# Mutations in a minibinder designed against a DtxR family regulator

The target was a DtxR family transcriptional regulator from Tissierellia.

Target sequence: MSKSESQEMYLKTILLLRLGNQTSRSVDVANELGYSKASVSRAVSLLKGEKLIEVVEGGEIVFTNKGKEKALSVLERYKVLVKILKKLGLDDEEADEEACKLEHVIGDELYAKLKEFSEREDG

Starting binder sequence: VEYLTVEQVRRIVRRAKNEDAAIFGLRLLRRAKREGGISAEYVRRNAPPSAAEFLEEVEEELARQ

Predicted structure:
């Protein structure tokens, strides 16, 4: 997984925790992903250094405007891909797994076509 | 301690009727597969309000045990 793909995975995870009104500290991210606290702490430091997130008092992770836009974009791609893959016959687990792979690598033009397709009543 | 098996989580995910419940359920399924199940208490504490139907399905699965 490339650096950019790894960053997108972390940003999406933080966003999902925050949208669910869950705590979004490094330990919460580690528990969600099943990663070591050390690996997540390193990733959080990198995201902070790139001004995609901030860590406030108490250890809570919050988004900058840039980080939130990036996280929302990745989450949208995930949702669109899961919907399409399930319509193509993948079960929930297969769709989740494949969408997580695809969400980072598909180009903007292909994604736009996939999104249009997903919004059609028959598809 | 009440636990949901991976299979029970799969059934709940399959019945999800809204996108938030489906996404929450898929997150739980990954965790359950990793840990060999997931506690009902964890699910109750962490379910977002928009996924409240998920909690009803949890109670139904526990009642079938």
């Amino acid at each position: 997984m490339s650096k950019s793909e790894s960053q997108e995975m972390y940003l999406k995870t933080i966003l999902l925790l925050r949208l669910g009104n869950q705590t979004s500290r490094s330990v919460d991210v580690a528990n969600e992903l099943g990663y070591s606290k050390a690996s997540v702490s390193r990733a959080v430091s990198l995201l902070k250094g790139e001004k995609l997130i901030e860590v406030v008092e108490g250890g809570e992770i919050v988004f900058t405007n840039k980080g939130k836009e990036k996280a929302l974009s990745v989450l949208e791609r995930y949702k669109v891909l899961v919907k399409i893959l399930k319509k193509l016959g993948l079960d929930d687990e297969e769709a989740d797994e494949e969408a997580c792979k695809l969400e980072h690598v598909i180009g903007d033009e292909l994604y736009a076509k996939l999104k249009e397709f997903s919004e059609r009543e028959d598809g | 301690v009440e636990y949901l098996t991976v299979e029970q989580v799969r059934r709940i995910v399959r019945r999800a009727k809204n996108e938030d419940a489906a996404i929450f359920g898929l997150r739980l399924l990954r965790r359950a597969k990793r840990e060999g199940g997931i506690s009902a208490e964890y699910v109750r504490r962490n379910a977002p309000p928009s996924a409240a139907e998920f909690l009803e399905e949890v109670e139904e699965e526990l009642a079938r045990q």

All structures and binding effects described here were computed, and none was measured.

## Trial 1: L26M+R34Q+N46P

In the starting binder, L26 lay against target D92 and D96, R34 hydrogen-bonded to the backbone of target N31 and E32, and N46 to target Q22. With all three replaced, predicted binding was far weaker. The variant had no reliable placement, perhaps because hydrogen bonds were lost or proline distorted the third helix.

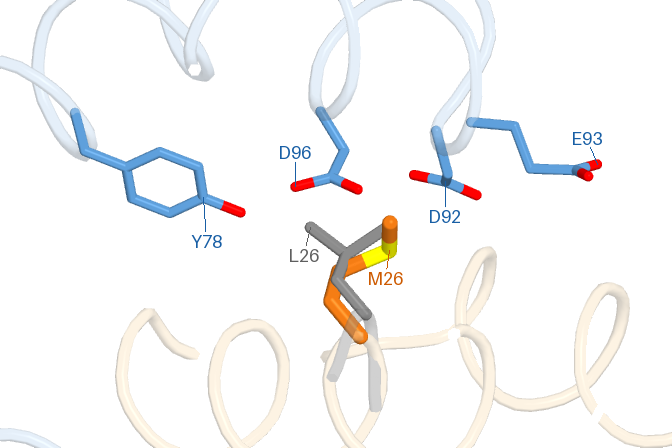
L26M overlaid on the earlier pose near target D92 and D96, with the old side chain gray, the new one orange and target residues blue. In every panel, a dashed line is a polar contact in that particular model; the text follows the consensus of the predictions, so the two can differ.

## Trial 2: L26A+R27E+Y42W

Besides shortening binder L26, this trial replaced R27, which touched target L16 and Q22 and formed a salt bridge with E32, and Y42, which grazed target Q22 and E32. Predicted affinity decreased sharply. No dependable complex emerged; a glutamate facing target E32 could have turned attraction into repulsion.

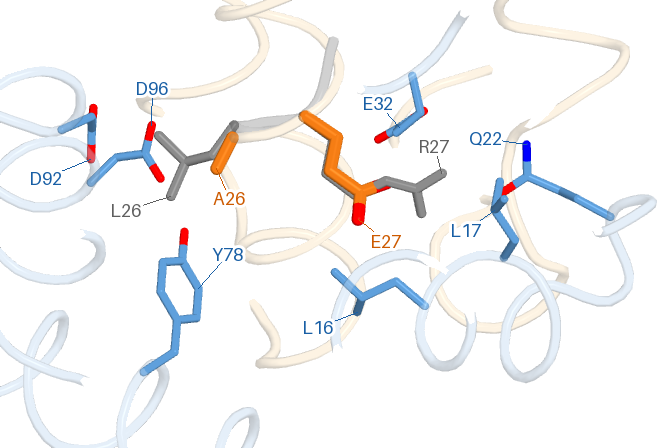
L26A+R27E overlaid on the earlier pose near target L16, Q22, E32, D92 and D96.

## Trial 3: R14L+L29S

Binder R14 brushed target D92, and L29 rested on target E93. The variant came out far behind in the prediction. Its position was uncertain, possibly because it had shed both a positive charge and packing surface beside an acidic patch.

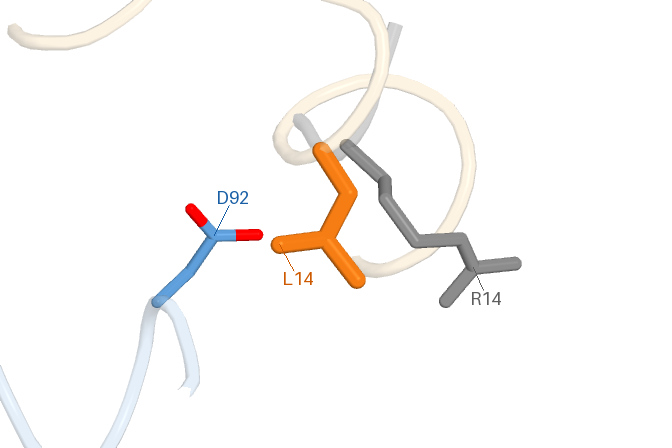
R14L overlaid on the earlier pose near target D92.

## Trial 4: N46T+P48A+A51E

Binder N46 bonded to target Q22, P48 sat against target G20, and A51 had no steady contact. Predicted binding was much weaker. The complex could not be modelled confidently; losing proline may have loosened the loop, though no mutation was tested alone.

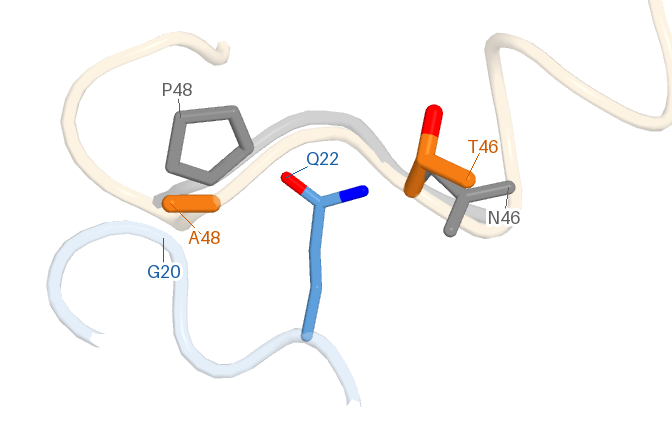
N46T+P48A overlaid on the earlier pose near target G20 and Q22.

## Trial 5: I12A+A22Y

Neither I12 nor A22 of the binder touched the target consistently. Predicted affinity increased, and the variant became the running best. Binder Y22 lay against target D92 and hydrogen-bonded to it and to K86, while A12 made no lasting contact. Tyrosine's reach and hydroxyl offered a plausible explanation, although its effect was not isolated.

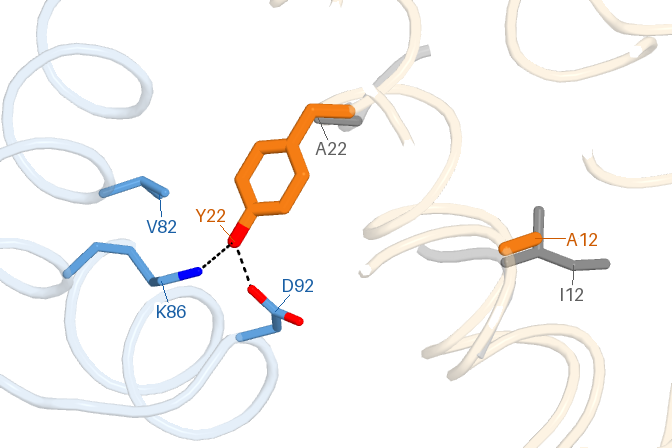
I12A+A22Y with target V82, K86 and D92.

## Trial 6: L29F+R30W

Binder L29 contacted target E93, and R30 formed a salt bridge with target D96. With aromatic rings at both positions, predicted binding was far weaker than for the running best. No convincing pose remained. The salt bridge could no longer form, and the rings may have crowded the acidic helix.

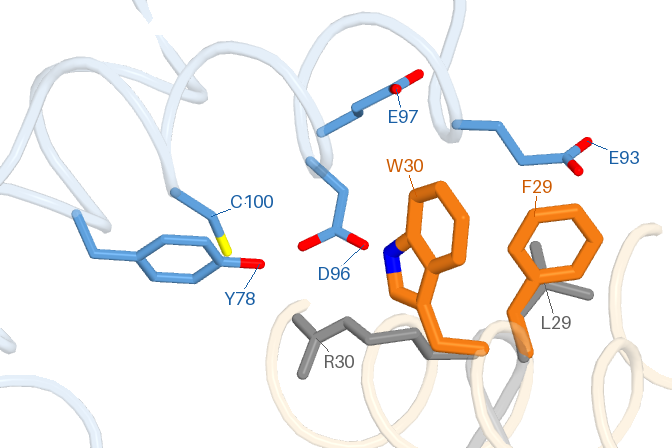
L29F+R30W overlaid on the earlier pose near target E93, D96 and C100.

## Trial 7: I23F+F24Q+A47L

Binder I23 leaned on target Y78 and K79, whereas F24 and A47 lacked persistent contacts. This combination came out ahead in the prediction and was carried forward. Binder F23 also reached target V82, Q24 skimmed target L16, L19 and G20, and L47 grazed target G20 and N21. Broader coverage may have helped, but credit could not be assigned.

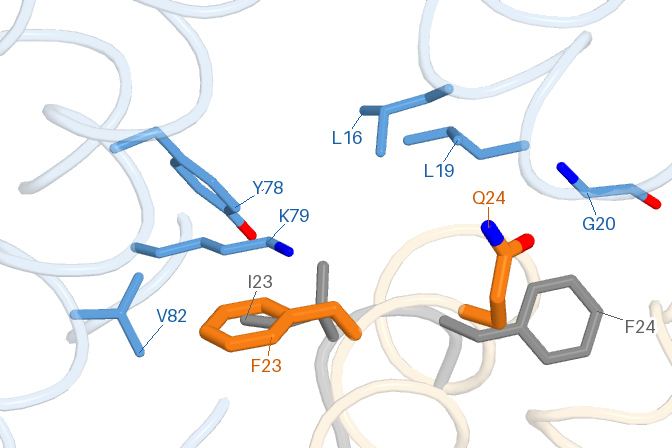
I23F+F24Q with target L16, L19, G20, Y78, K79 and V82.

## Trial 8: F23K+Y42D

Binder F23 covered target Y78, K79 and V82, and Y42 now hydrogen-bonded to target Q22. Predicted affinity decreased steeply. The binder found no reliable pose. Lysine probably suited a largely nonpolar site beside target K79 poorly, and aspartate may have been too short to replace tyrosine.

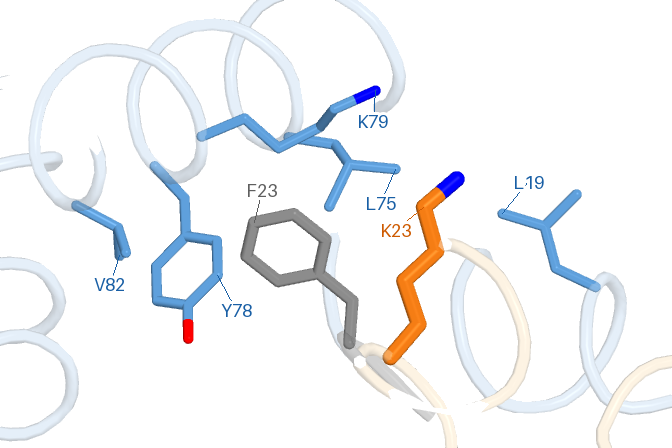
F23K with target L75, Y78, K79 and V82.

## Trial 9: F23I+N46T

Binder F23, on target Y78, K79 and V82, reverted to isoleucine, and N46, bonded to target Q22, became threonine. Predicted binding was stronger, giving a new running best. Binder I23 kept target Y78 and K79, T46 settled against target L17, and R34 gained a backbone hydrogen bond to target L33. Threonine's methyl group may have suited the leucine. Its presence here suggested that N46T alone did not explain trial 4.

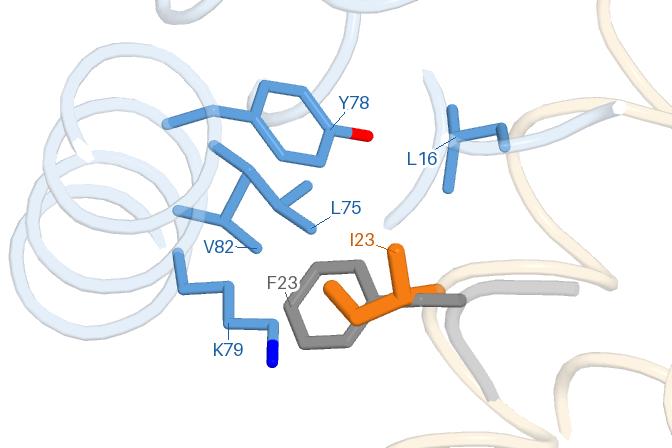
F23I with target Y78, K79 and V82.

## Trial 10: T46Q+L47T

Binder T46 rested on target L17, and L47 lightly touched target G20. The variant finished far behind in the prediction. Binder Q46 lay against target Q22 instead, T47 lost steady contact, and R34 lost its bond to target L33. Leaving L17 may have shifted this edge of the interface.

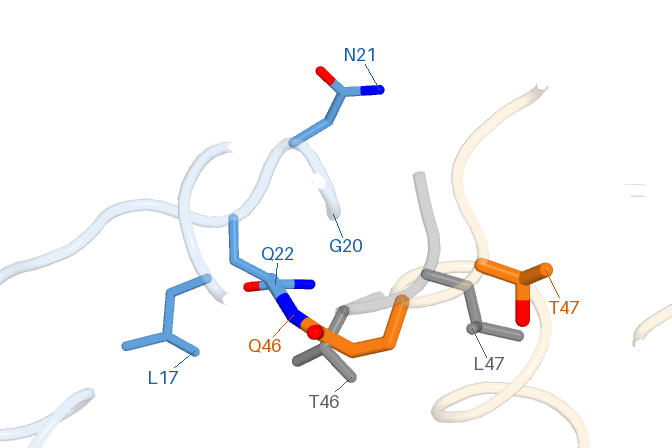
T46Q+L47T with target L17, G20, N21 and Q22.

## Trial 11: R45Q+T46V

Binder R45 brushed target G20, N21 and D28, beside the contact of T46 with target L17. Predicted affinity decreased. Binder Q45 made no steady contact, V46 moved to target Q22, and the hydrogen bonds from binder R34 to target L33 and binder Y42 to target E32 disappeared. Because valine resembles threonine in shape, the hydroxyl may have mattered.

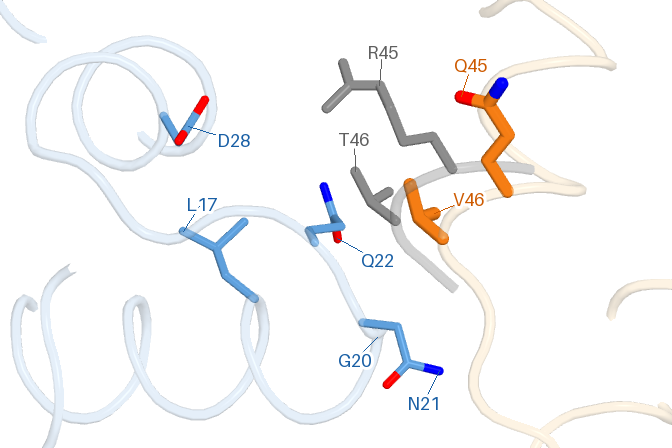
R45Q+T46V with target L17, G20, N21, Q22 and D28.

## Trial 12: R14Y+L29F+R34I

Binder R14 grazed target D92, L29 met target E93, and R34 hydrogen-bonded to the target backbone from N31 to L33. Predicted binding was far weaker. The pose became uncertain, plausibly in part because isoleucine's side chain cannot donate hydrogen bonds.

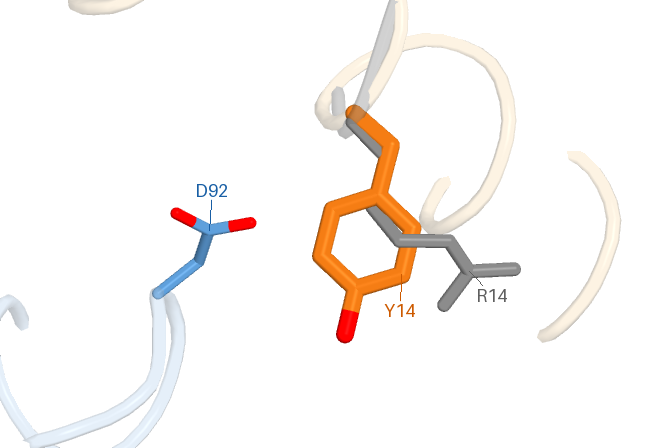
R14Y overlaid on the earlier pose near target D92.

## Trial 13: Y22S+T46V

Binder Y22 bridged target K86 and D92, while T46 contacted target L17. A large decrease in predicted affinity followed. Binder S22 scarcely reached target K86, and V46 again moved to target Q22. The loss exceeded that of trial 11, which shared T46V, suggesting that position 22 needed tyrosine's length as well as a hydroxyl.

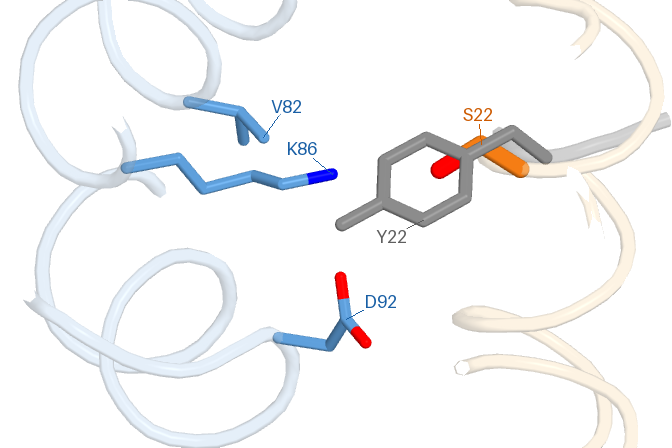
Y22S with target V82, K86 and D92.

## Trial 14: L26A+K33R

Binder L26 lay against target D92 and D96, and K33 formed a salt bridge with target E93. The pair came out far behind in the prediction. No trustworthy pose was found. Since arginine preserved the charge, lost leucine packing seemed the likelier cause, consistent with trial 2.

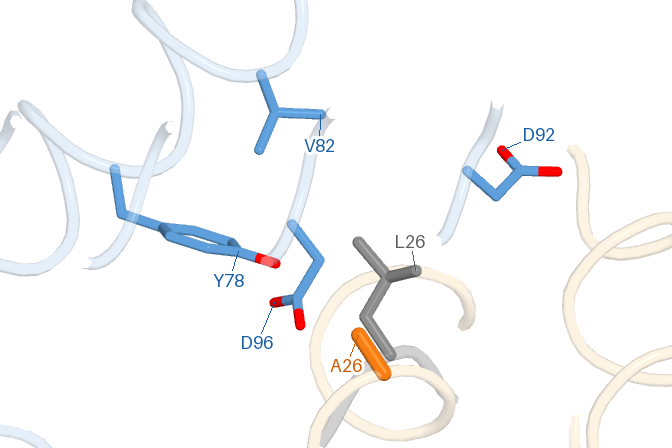
L26A with target Y78, V82, D92 and D96.

## Trial 15: L29Q+R45Q

Binder L29 rested on target E93, and R45 skimmed target G20, N21 and D28. Predicted binding was essentially unchanged, and the running best was retained. Binder Q29 lightly touched target D92 and E93, and the backbone of Q45 hydrogen-bonded to target Q22. This tolerance pointed toward T46V as the cost in trial 11, and suggested that position 29 did not strictly require leucine.

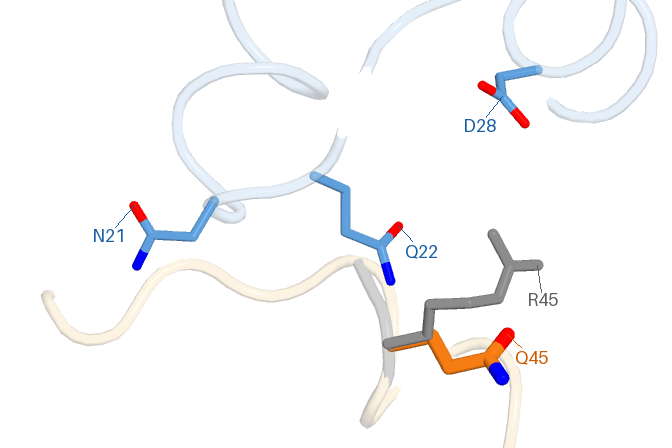
R45Q with target N21, Q22 and D28.

## Trial 16: V13A+R45M

Binder V13 sat against target D92, while R45 made its glancing contacts around target G20. Predicted binding was weaker. Binder A13 no longer held contact, and M45 only grazed target G20 and Q22. Lost valine packing was a plausible cause, although methionine may have contributed.

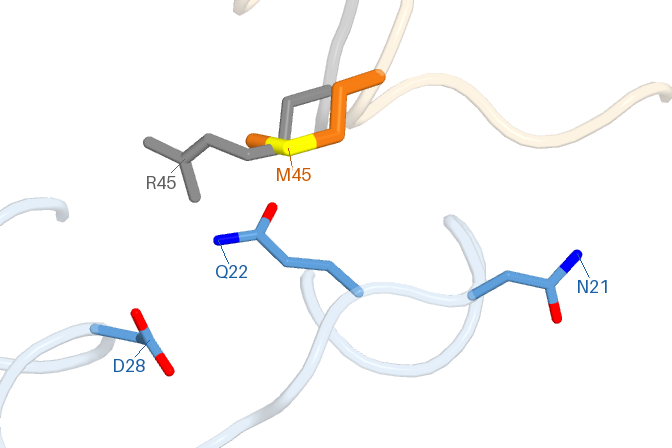
R45M with target N21, Q22 and D28.

## The final design and the target's preferences

The best design came from trial 9 and carried I12A+A22Y+F24Q+N46T+A47L. Its interface was modelled confidently, and its predicted binding was far stronger than that of the starting binder.

Final binder sequence: VEYLTVEQVRRAVRRAKNEDAYIQGLRLLRRAKREGGISAEYVRRTLPPSAAEFLEEVEEELARQ

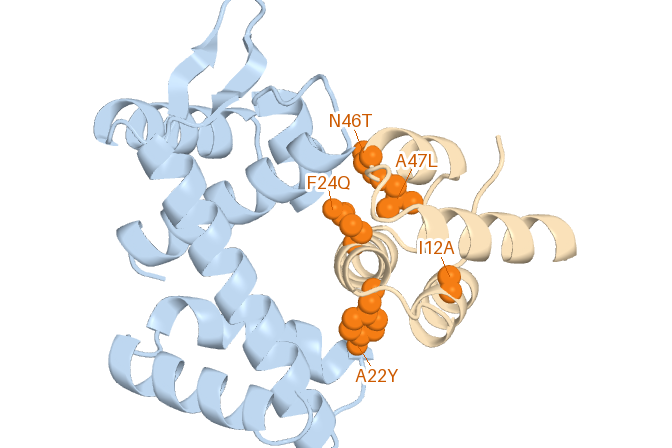
The final complex, with the target pale blue, the binder pale orange and side chains differing from the start as orange spheres.

Although mutations were always tested in combination, the predictions favored a consistent pattern, centered on the binder's second helix. The target's acidic D92, E93 and D96 were best met by positive charges at binder R10, R30 and K33, with aliphatic packing from V13 and L26. Tyrosine at binder position 22 spanned target K86 and D92, and a hydrophobic residue at 23 covered target Y78 and K79.

On the other side, the predictions favored binder R27 and Y42 facing target E32, R31 and R34 donating hydrogen bonds to the target backbone around N31, T46 against target L17, and P48 against target L19 and G20. Binder positions 29 and 45 jointly tolerated glutamine. The changes to avoid, judging from the combinations that lost predicted affinity, were small side chains at binder positions 13, 22 and 26, lysine at 23, acids at 27 and 42, aromatic rings at 29 and 30, and replacement of R34 or T46.